Scientist: The target is a beta/gamma crystallin from Micromonospora.

Target sequence: MAKNVQDRRGGWRRAKIVGLLAAAATVGTLASATPAFASTGTTTVCSKGNYGSQLVFVNRGGFATFVMPPGKCTSVHFGKYRSERVDVYGYNGAKVFLGYAYINDWKRSTFNTYGSIPGSPYFKLSVS

Starting nanobody, numbered sequentially along the chain: QVQLQESGGGLVQAGGSLRLSCAVSGSIFGILRTDWYRQAPGKQRELVASLTSGGTTDYADSVKGRFTITRDNAKNTVYLQMNSLKPEDTAVYYCHAPIQLAGDEIIVKAYWGQGTQVTVSS

The two are predicted to dock like this:
């Protein structure tokens, strides 16, 4: 049922992974120029509302990103599944489930969160 | 544009039943999960029941065995059947759902209904 609901592809804009990856300084894969680093498996969350944002990778034992405060992004680098569920949470005093999306690990996926908590939080998924 | 509208609340005697409805209207692609919350006077809003798009349900301990959440996909409506009602079930009941909006972009937005009052007299 929920499989591939978010795998629409049409019309989405390319996500940009800018500078903010350096703060997440991944183990062994610095922002410096490794080809595998630039090619696939990058999933990014950016907080663009008044609240912190976190991704949870359900198929990976519940692996969770750091909660990214407003204005910040982080990335993880996975490659295994062509369809993987990612749950999205917002934090501003309270933890709010924002929904989920399925991503293809072999693509670059960016979750941008918007709006306010309390209020009407939302996210957009961009795939490039 | 997208709205959640609760209905079916009211006054009922203890031991009675009510069925709440949460109807989703507007241009949507899908409802990712639907939750029912309730808020009693002087208390924090608490989760009562959840239904995932895949059909998995979960319930607060205080309502297990008495409440049932179901969905009619053709009507974009989720129901909360409340049986064996007790005075402590008195609250405003809210539906809440993260919803994928229709369109070319993948956008998921969380919506709340305005609430419906349930009052259980002893």
């Amino acid at each position: 049922m929920a499989k591939n609901v978010q795998d629409r592809r049409g019309g989405w804009r390319r996500a940009k992974i800018v500078g903010l990856l350096a703060a997440a300084a991944t183990v062994g894969t610095l922002a410096s120029a490794t080809p595998a680093f630039a090619s696939t498996g990058t999933t990014t969350v950016c907080s663009k509302g008044n609240y912190g944002s976190q991704l949870v990778f359900v198929n990976r034992g519940g692996f969770a990103t750091f909660v990214m405060p407003p204005g910040k992004c982080t990335s993880v680098h996975f490659g295994k599944y062509r369809s993987e569920r990612v749950d999205v949470y917002g934090y501003n005093g309270a933890k709010v489930f924002l929904g989920y999306a399925y991503i293809n690990d072999w693509k670059r996926s960016t979750f941008n969160t918007y709006g306010s908590i309390p209020g009407s939080p939302y996210f957009k998924l961009s795939v490039s | 544009q997208v709205q959640l509208q609760e209905s079916g609340g009211g006054l009922v005697q203890a031991g009675g039943s009510l069925r709440l409805s949460c109807a989703v209207s507007g241009s949507i692609f899908g409802i990712l999960r639907t939750d029912w919350y309730r808020q009693a006077p002087g208390k924090q809003r608490e989760l009562v029941a959840s239904l995932t798009s895949g059909g998995t349900t979960d319930y607060a301990d205080s309502v297990k065995g008495r409440f049932t959440i179901t969905r009619d996909n053709a009507k974009n409506t989720v129901y909360l059947q409340m049986n064996s009602l007790k005075p402590e079930d008195t609250a405003v009941y809210y539906c809440h759902a993260p919803i994928q909006l229709a369109g070319d972009e993948i956008i998921v937005k969380a919506y709340w209904g305005q609430g419906t009052q349930v009052t259980v007299s002893s």

Colleague: All the structures and binding effects we discuss are computed predictions, not measurements.

Scientist: What happens with tyrosine in place of Gln100, in the binder's CDR3?

Colleague: Predicted binding is much weaker. Gln100 has no steady contact with the target, yet the tyrosine mutant has no reliable bound position. The aromatic ring may disturb the loop's shape, but the contacts don't explain it. The starting design remains the incumbent.

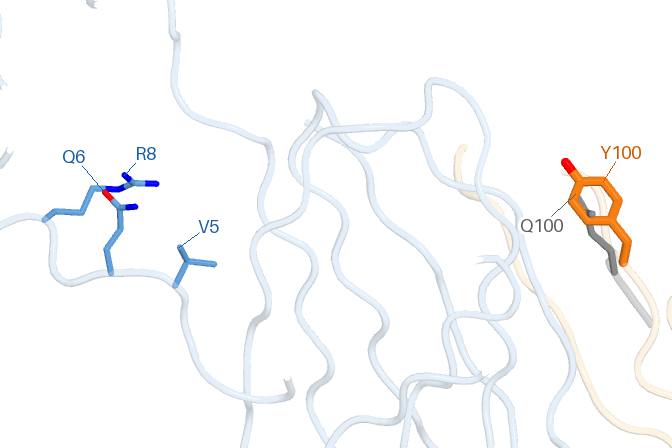
Tyrosine in place of binder Gln100, near target Val5, Gln6 and Arg8, with the old side chain gray, the new one orange and target residues blue. Dashes in these pictures mark polar contacts in a single prediction; the description keeps to bonds found in a majority of the models.

Scientist: How about isoleucine in place of Leu32 in CDR1, with leucine in place of Val108 in CDR3?

Colleague: The pair is predicted to be very damaging. Leu32 rests against target Gly99 and Tyr100, while Val108 lies against target Phe123 and hydrogen-bonds with it, backbone to backbone. The mutant cannot be placed with confidence. Both edits keep a hydrophobic side chain but move its branch point, so shape may matter, though either could be responsible.

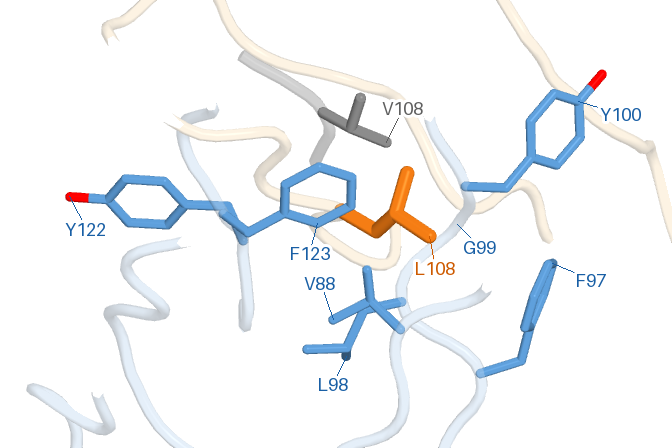
Leucine in place of binder Val108, laid onto the earlier pose, with target residues including Tyr122 and Phe123.

Scientist: And tyrosine in place of Phe29 in CDR1, arginine in place of Ser53 in CDR2, and glutamine in place of Pro98 in CDR3?

Colleague: The modelled interaction gets weaker. Neither residue at binder position 29 has a steady contact. Ser53 hydrogen-bonds to target Tyr100, which the arginine only grazes. Gln98 keeps the proline's contact with target Phe97 and bonds to its backbone, but loses target Gly99. The binder shifts, and its Ala110 loses a backbone bond with target Pro121. These losses plausibly outweigh the new bond.

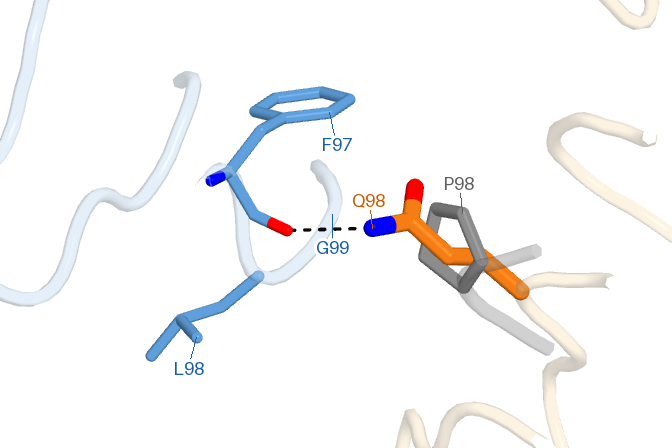
Glutamine in place of binder Pro98, with target Phe97, Leu98 and Gly99.

Scientist: What about glutamine in place of Leu32, alone?

Colleague: Predicted affinity is much higher, and this mutant becomes the incumbent. Leucine only leans on target Gly99 and Tyr100. With the binder repositioned, glutamine still lies against Tyr100 and also hydrogen-bonds to its backbone. The likely advantage is that an amide can satisfy a backbone polar group on this target strand, which leucine cannot.

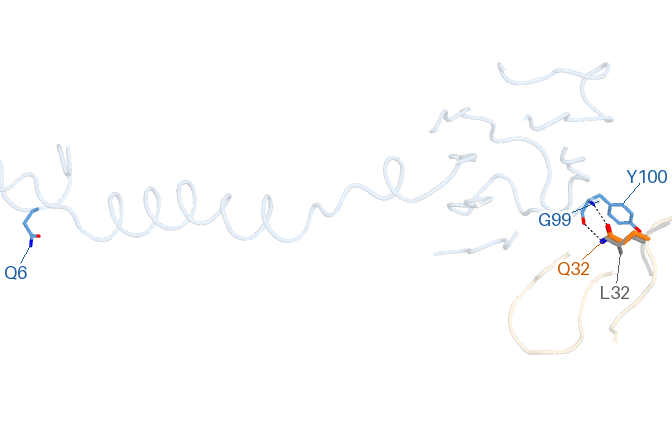
Glutamine in place of binder Leu32, with target Gln6, Gly99 and Tyr100.

Scientist: Then tyrosine in place of that Gln32?

Colleague: That is predicted to destabilize the complex severely. Where glutamine has its bond and close fit with target Tyr100, the mutant yields no trustworthy arrangement. Tyrosine can form hydrogen bonds, but its rigid ring probably cannot bring the hydroxyl to the same spot.

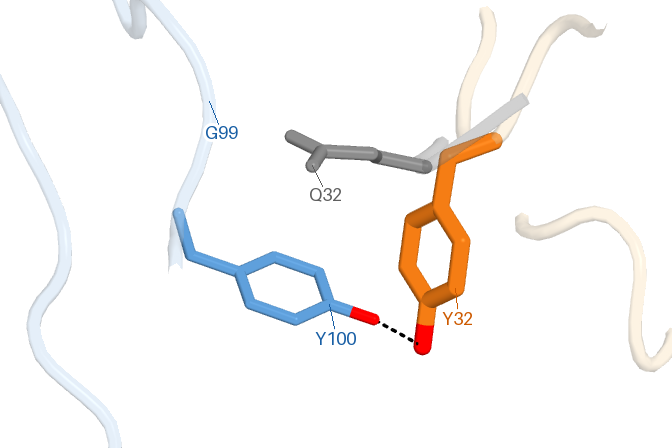
Tyrosine in place of binder Gln32, with target Gly99 and Tyr100.

Scientist: Next door in CDR1, what does phenylalanine in place of Arg33 do?

Colleague: Predicted binding is far weaker. Both side chains lie against target Phe97, but the binder sits differently in the mutant. Arginine's long, flexible chain may fit there better than a second ring, although the retained contact doesn't account for so large a drop.

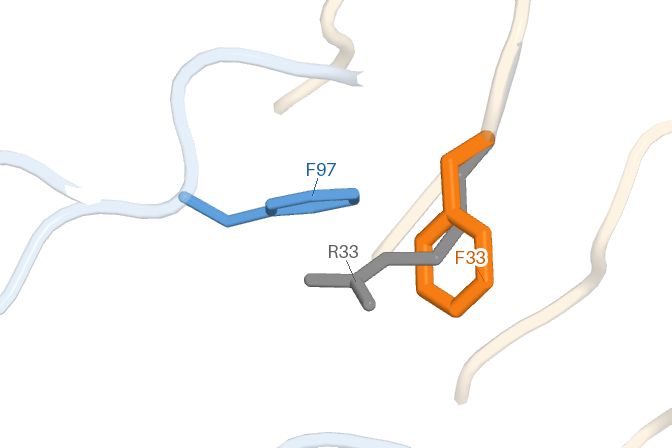
Phenylalanine in place of binder Arg33, with target Phe97 and the old binder laid onto the new pose.

Scientist: Suppose we take methionine in place of Gln32 and asparagine in place of Ser53.

Colleague: The modelled interaction gets much weaker. Asparagine keeps serine's hydrogen bond to target Tyr100. Methionine touches target Gly99 and Tyr100, as leucine does, but lacks glutamine's bond to the backbone. That missing bond is the likeliest cause, though the two edits aren't separated.

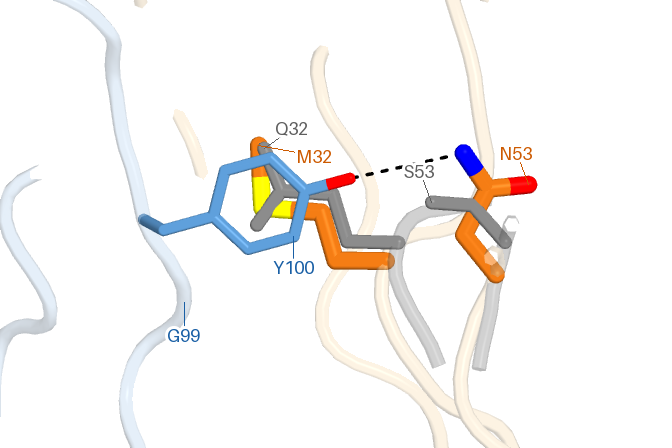
Methionine in place of binder Gln32 and asparagine in place of Ser53, with target Gly99 and Tyr100.

Scientist: What of aspartate in place of Arg33, glutamine in place of Ser53 and threonine in place of Pro98?

Colleague: Predicted affinity is lower. Asp33 still meets target Phe97, and Gln53 both bonds to and rests on target Tyr100. But the incumbent's Pro98 spans target Phe97, Leu98 and Gly99, whereas threonine reaches only Gly99. The binder moves, and its Ala110 again loses the bond with target Pro121. Both mutants lacking Pro98 share that loss, hinting that its rigid ring helps hold CDR3 in position.

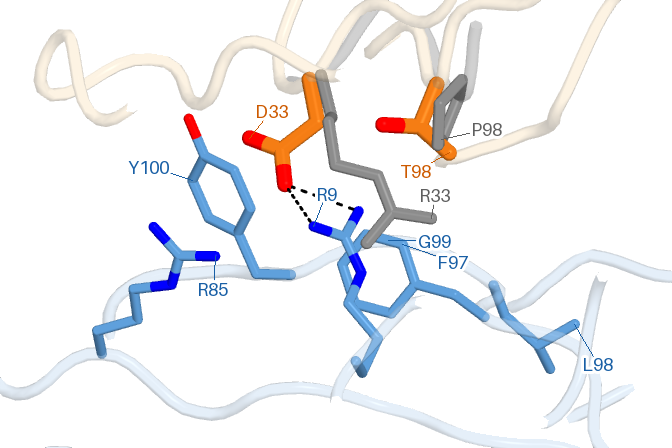
Threonine in place of binder Pro98 and aspartate in place of Arg33, with the old binder laid onto the new pose and target residues including Phe97, Leu98 and Gly99.

Scientist: Within CDR3, how do proline in place of Ile99, arginine in place of Ala102 and leucine in place of Ala110 fare?

Colleague: Together they are predicted to be highly damaging. Ile99 and Ala102 have no steady contacts, while Ala110 pairs its backbone with target Pro121. No dependable binding position emerges for the mutant. A second consecutive proline could distort the loop, or leucine could crowd the paired backbones.

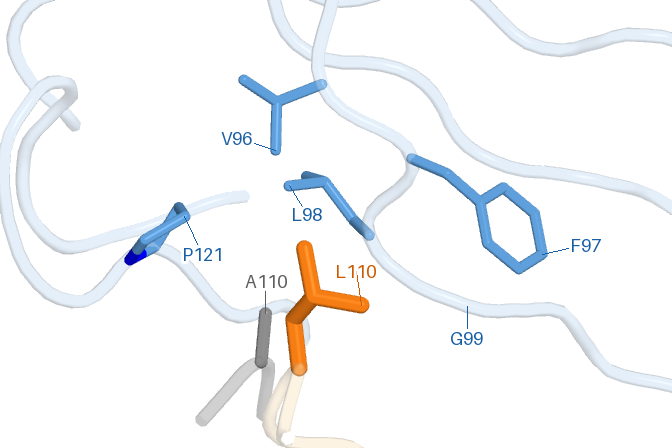
Leucine in place of binder Ala110, with target residues including Leu98 and Pro121.

Scientist: And arginine in place of Ala102 by itself?

Colleague: It is predicted to be tolerated, with essentially no change, and the incumbent stays. Neither side chain steadily touches the target. This points to the other two edits, or the combination, as the previous mutant's problem.

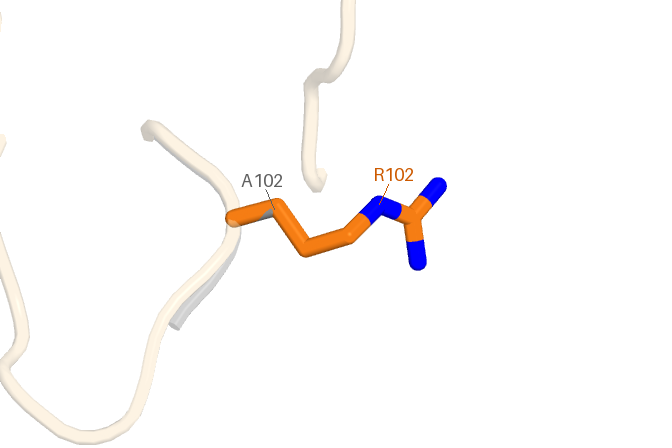
Arginine in place of binder Ala102, with no target residue close enough to draw.

Scientist: What about tyrosine in place of Gln32, aspartate in place of Arg33 and glycine in place of Ser53?

Colleague: Predicted binding is much weaker. Binder positions 32 and 53 both lose their hold on target Tyr100. The binder shifts, and Asp33 leaves target Phe97 to touch Tyr100 and form a salt bridge with target Arg85. Binder Tyr37 and His96 gain bonds to the Phe97 backbone, and binder Gln44 reaches target Gly93. Those gains apparently cannot compensate, consistent with the large predicted cost of Tyr32 alone.

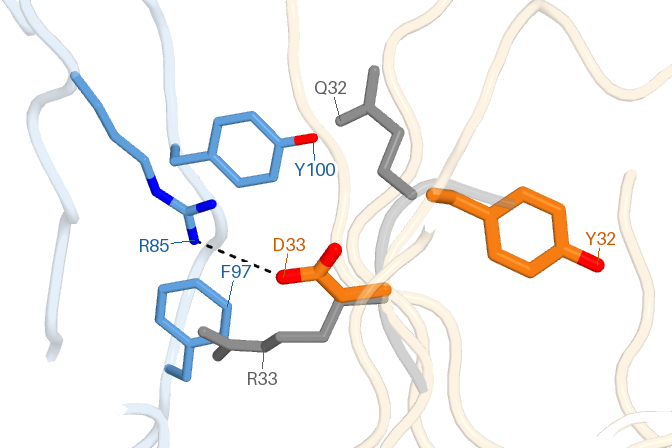
Aspartate in place of binder Arg33 and tyrosine in place of Gln32, with target Arg85, Phe97 and Tyr100 and the old binder laid onto the new pose.

Scientist: Consider asparagine in place of Arg33, with leucine in place of Ile106 and proline in place of Ala110 in CDR3.

Colleague: The set is predicted to destabilize the complex greatly. Asn33 only brushes target Arg85, Phe97 and Tyr100, where arginine rests on Phe97. Leu106 keeps isoleucine's backbone bond and contact with target Leu125, adding target Ala101 and Phe123. Pro110 touches target Leu98 and Pro121 but loses alanine's backbone bond, as fits a residue with no amide hydrogen to donate. The losses at 33 and 110 are the more plausible causes.

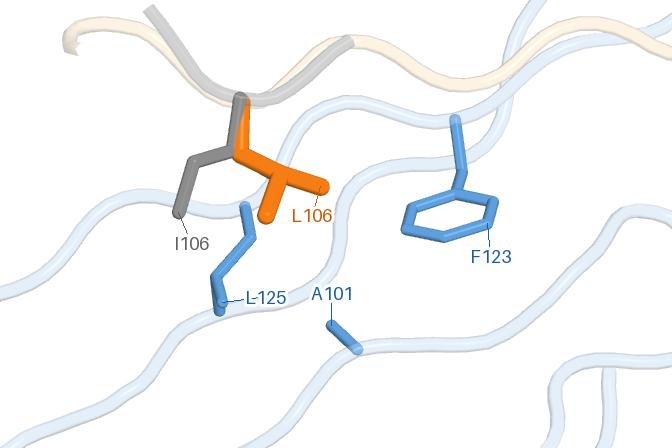
Leucine in place of binder Ile106, with target Ala101, Phe123 and Leu125.

Scientist: What does threonine in place of Gln32 give?

Colleague: Much lower predicted affinity, with no convincing placement on the target. Threonine is polar, but short and branched near the backbone, so it probably cannot reproduce glutamine's reach to the backbone of target Tyr100. Polarity alone seems insufficient.

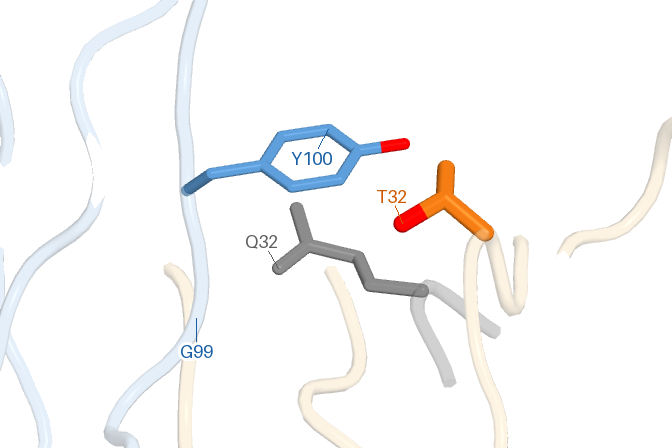
Threonine in place of binder Gln32, with target Gly99 and Tyr100.

Scientist: And tryptophan in place of Ser53, with glycine in place of both Val108 and Lys109 in CDR3?

Colleague: The modelled interaction gets far weaker, and how the mutant would sit is uncertain. The edits remove the serine that bonds to target Tyr100 and the side chains lying on target Phe123 and Tyr122. Two glycines could also loosen the stretch that pairs with the target's strand, while tryptophan may simply be too bulky.

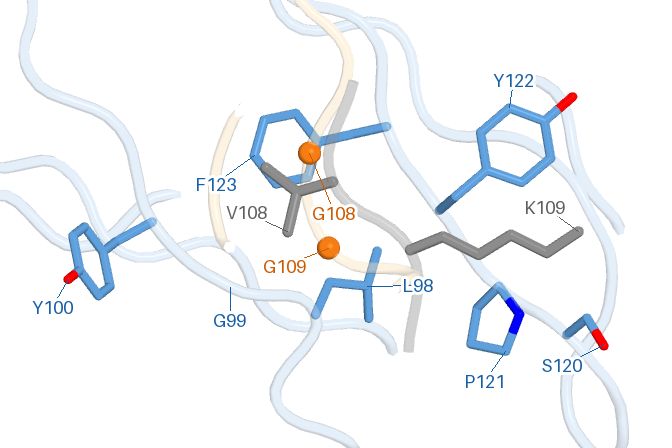
Glycine in place of binder Val108 and Lys109, with target residues including Tyr122 and Phe123.

Scientist: How about isoleucine in place of Thr56, in CDR2?

Colleague: Predicted binding is about the same, so the edit isn't carried forward. Neither residue has a steady target contact. Binder Gln32 picks up contact with target Gly99, to no evident benefit.

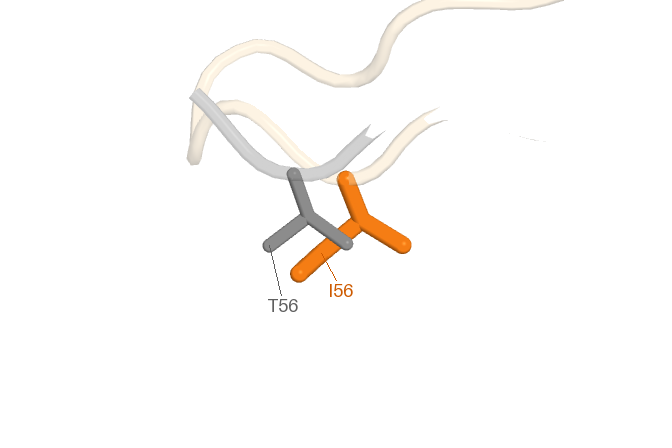
Isoleucine in place of binder Thr56, with no target residue close enough to draw.

Scientist: In CDR3, what about leucine in place of Ile107, isoleucine in place of Val108 and arginine in place of Lys109?

Colleague: The trio is predicted to be advantageous and gives a new incumbent. Leu107 keeps the contact with target Lys124 and adds target Tyr122. Ile108 holds target Phe123 as valine does. Arg109 stays on Tyr122 and adds hydrogen bonds to target Ser120, including its backbone, which suits a guanidinium group with several donors. Binder Ser53 loses its bond to target Tyr100, but binder Tyr37 bonds to the target Phe97 backbone, and binder Gln44 and His96 meet target Gly93 and Val96, respectively. The broader interface may explain the gain, though no single edit can take the credit.

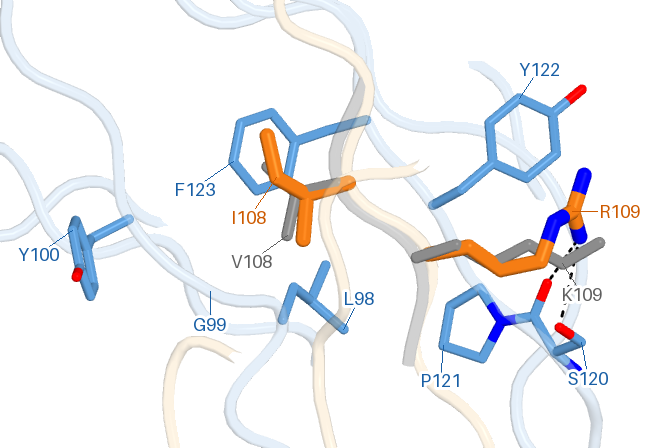
Isoleucine in place of binder Val108 and arginine in place of Lys109, with target residues including Ser120, Tyr122 and Phe123.

Scientist: And serine in place of Phe29, with valine in place of Ile108?

Colleague: Predicted binding is stronger, and both edits are kept. Binder position 29 has no steady contact before or after, and the restored valine makes the same backbone bond and contact with target Phe123. Elsewhere, binder Glu105 settles against target Lys124, regaining a salt bridge seen in the starting design. That may help, but the contacts don't reveal which edit brings it about.

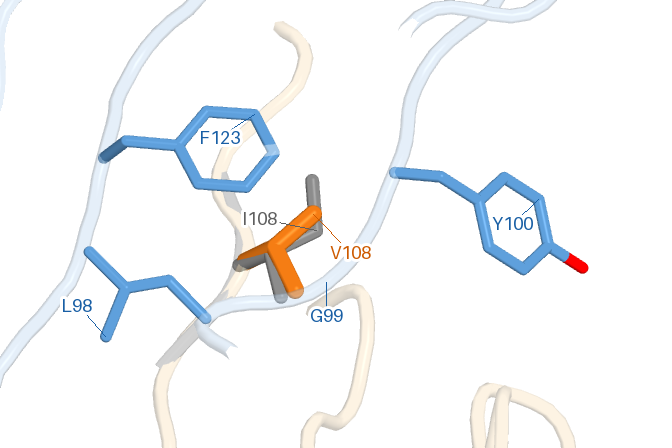
Valine in place of binder Ile108, with target Leu98, Gly99, Tyr100 and Phe123.

Scientist: Which design comes out best overall?

Colleague: That last mutant, with far stronger predicted binding than the start and a confidently modelled interface. It carries Ser29, Gln32, Leu107 and Arg109.

Its sequence: QVQLQESGGGLVQAGGSLRLSCAVSGSISGIQRTDWYRQAPGKQRELVASLTSGGTTDYADSVKGRFTITRDNAKNTVYLQMNSLKPEDTAVYYCHAPIQLAGDEILVRAYWGQGTQVTVSS

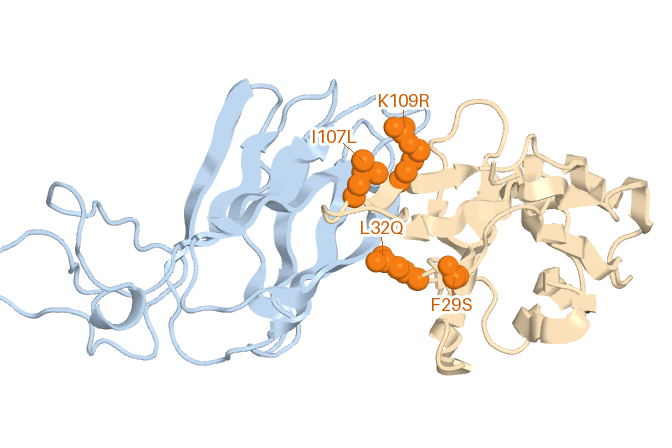
The final complex, with the target pale blue, the binder pale orange and side chains that differ from the start as orange spheres.

Scientist: So what does this target want from a binder?

Colleague: The predictions favor a CDR3 that pairs with the target like an extra strand, with backbone bonds from binder Ile106, Val108 and Ala110 to target Leu125, Phe123 and Pro121. Along it they favor hydrophobic side chains at 106 through 108, an acid at 105 for target Lys124, and arginine at 109 for target Ser120 and Tyr122, though these aren't tested singly.

On the target's other strand, the clearest preference is binder Gln32, whose amide reaches the backbone of target Tyr100. Binder Arg33 and Pro98 cover target Phe97, binder Tyr37 and His96 bond to its backbone, and framework Gln44 and Trp112 extend the contact to nearby target loops.

The predictions argue against nonpolar, short or aromatic replacements for binder Gln32, phenylalanine at 33 and tyrosine at 100. Less certainly, since these edits come in groups, they discourage replacing Pro98, putting glycines at 108 and 109, or putting leucine or proline at 110.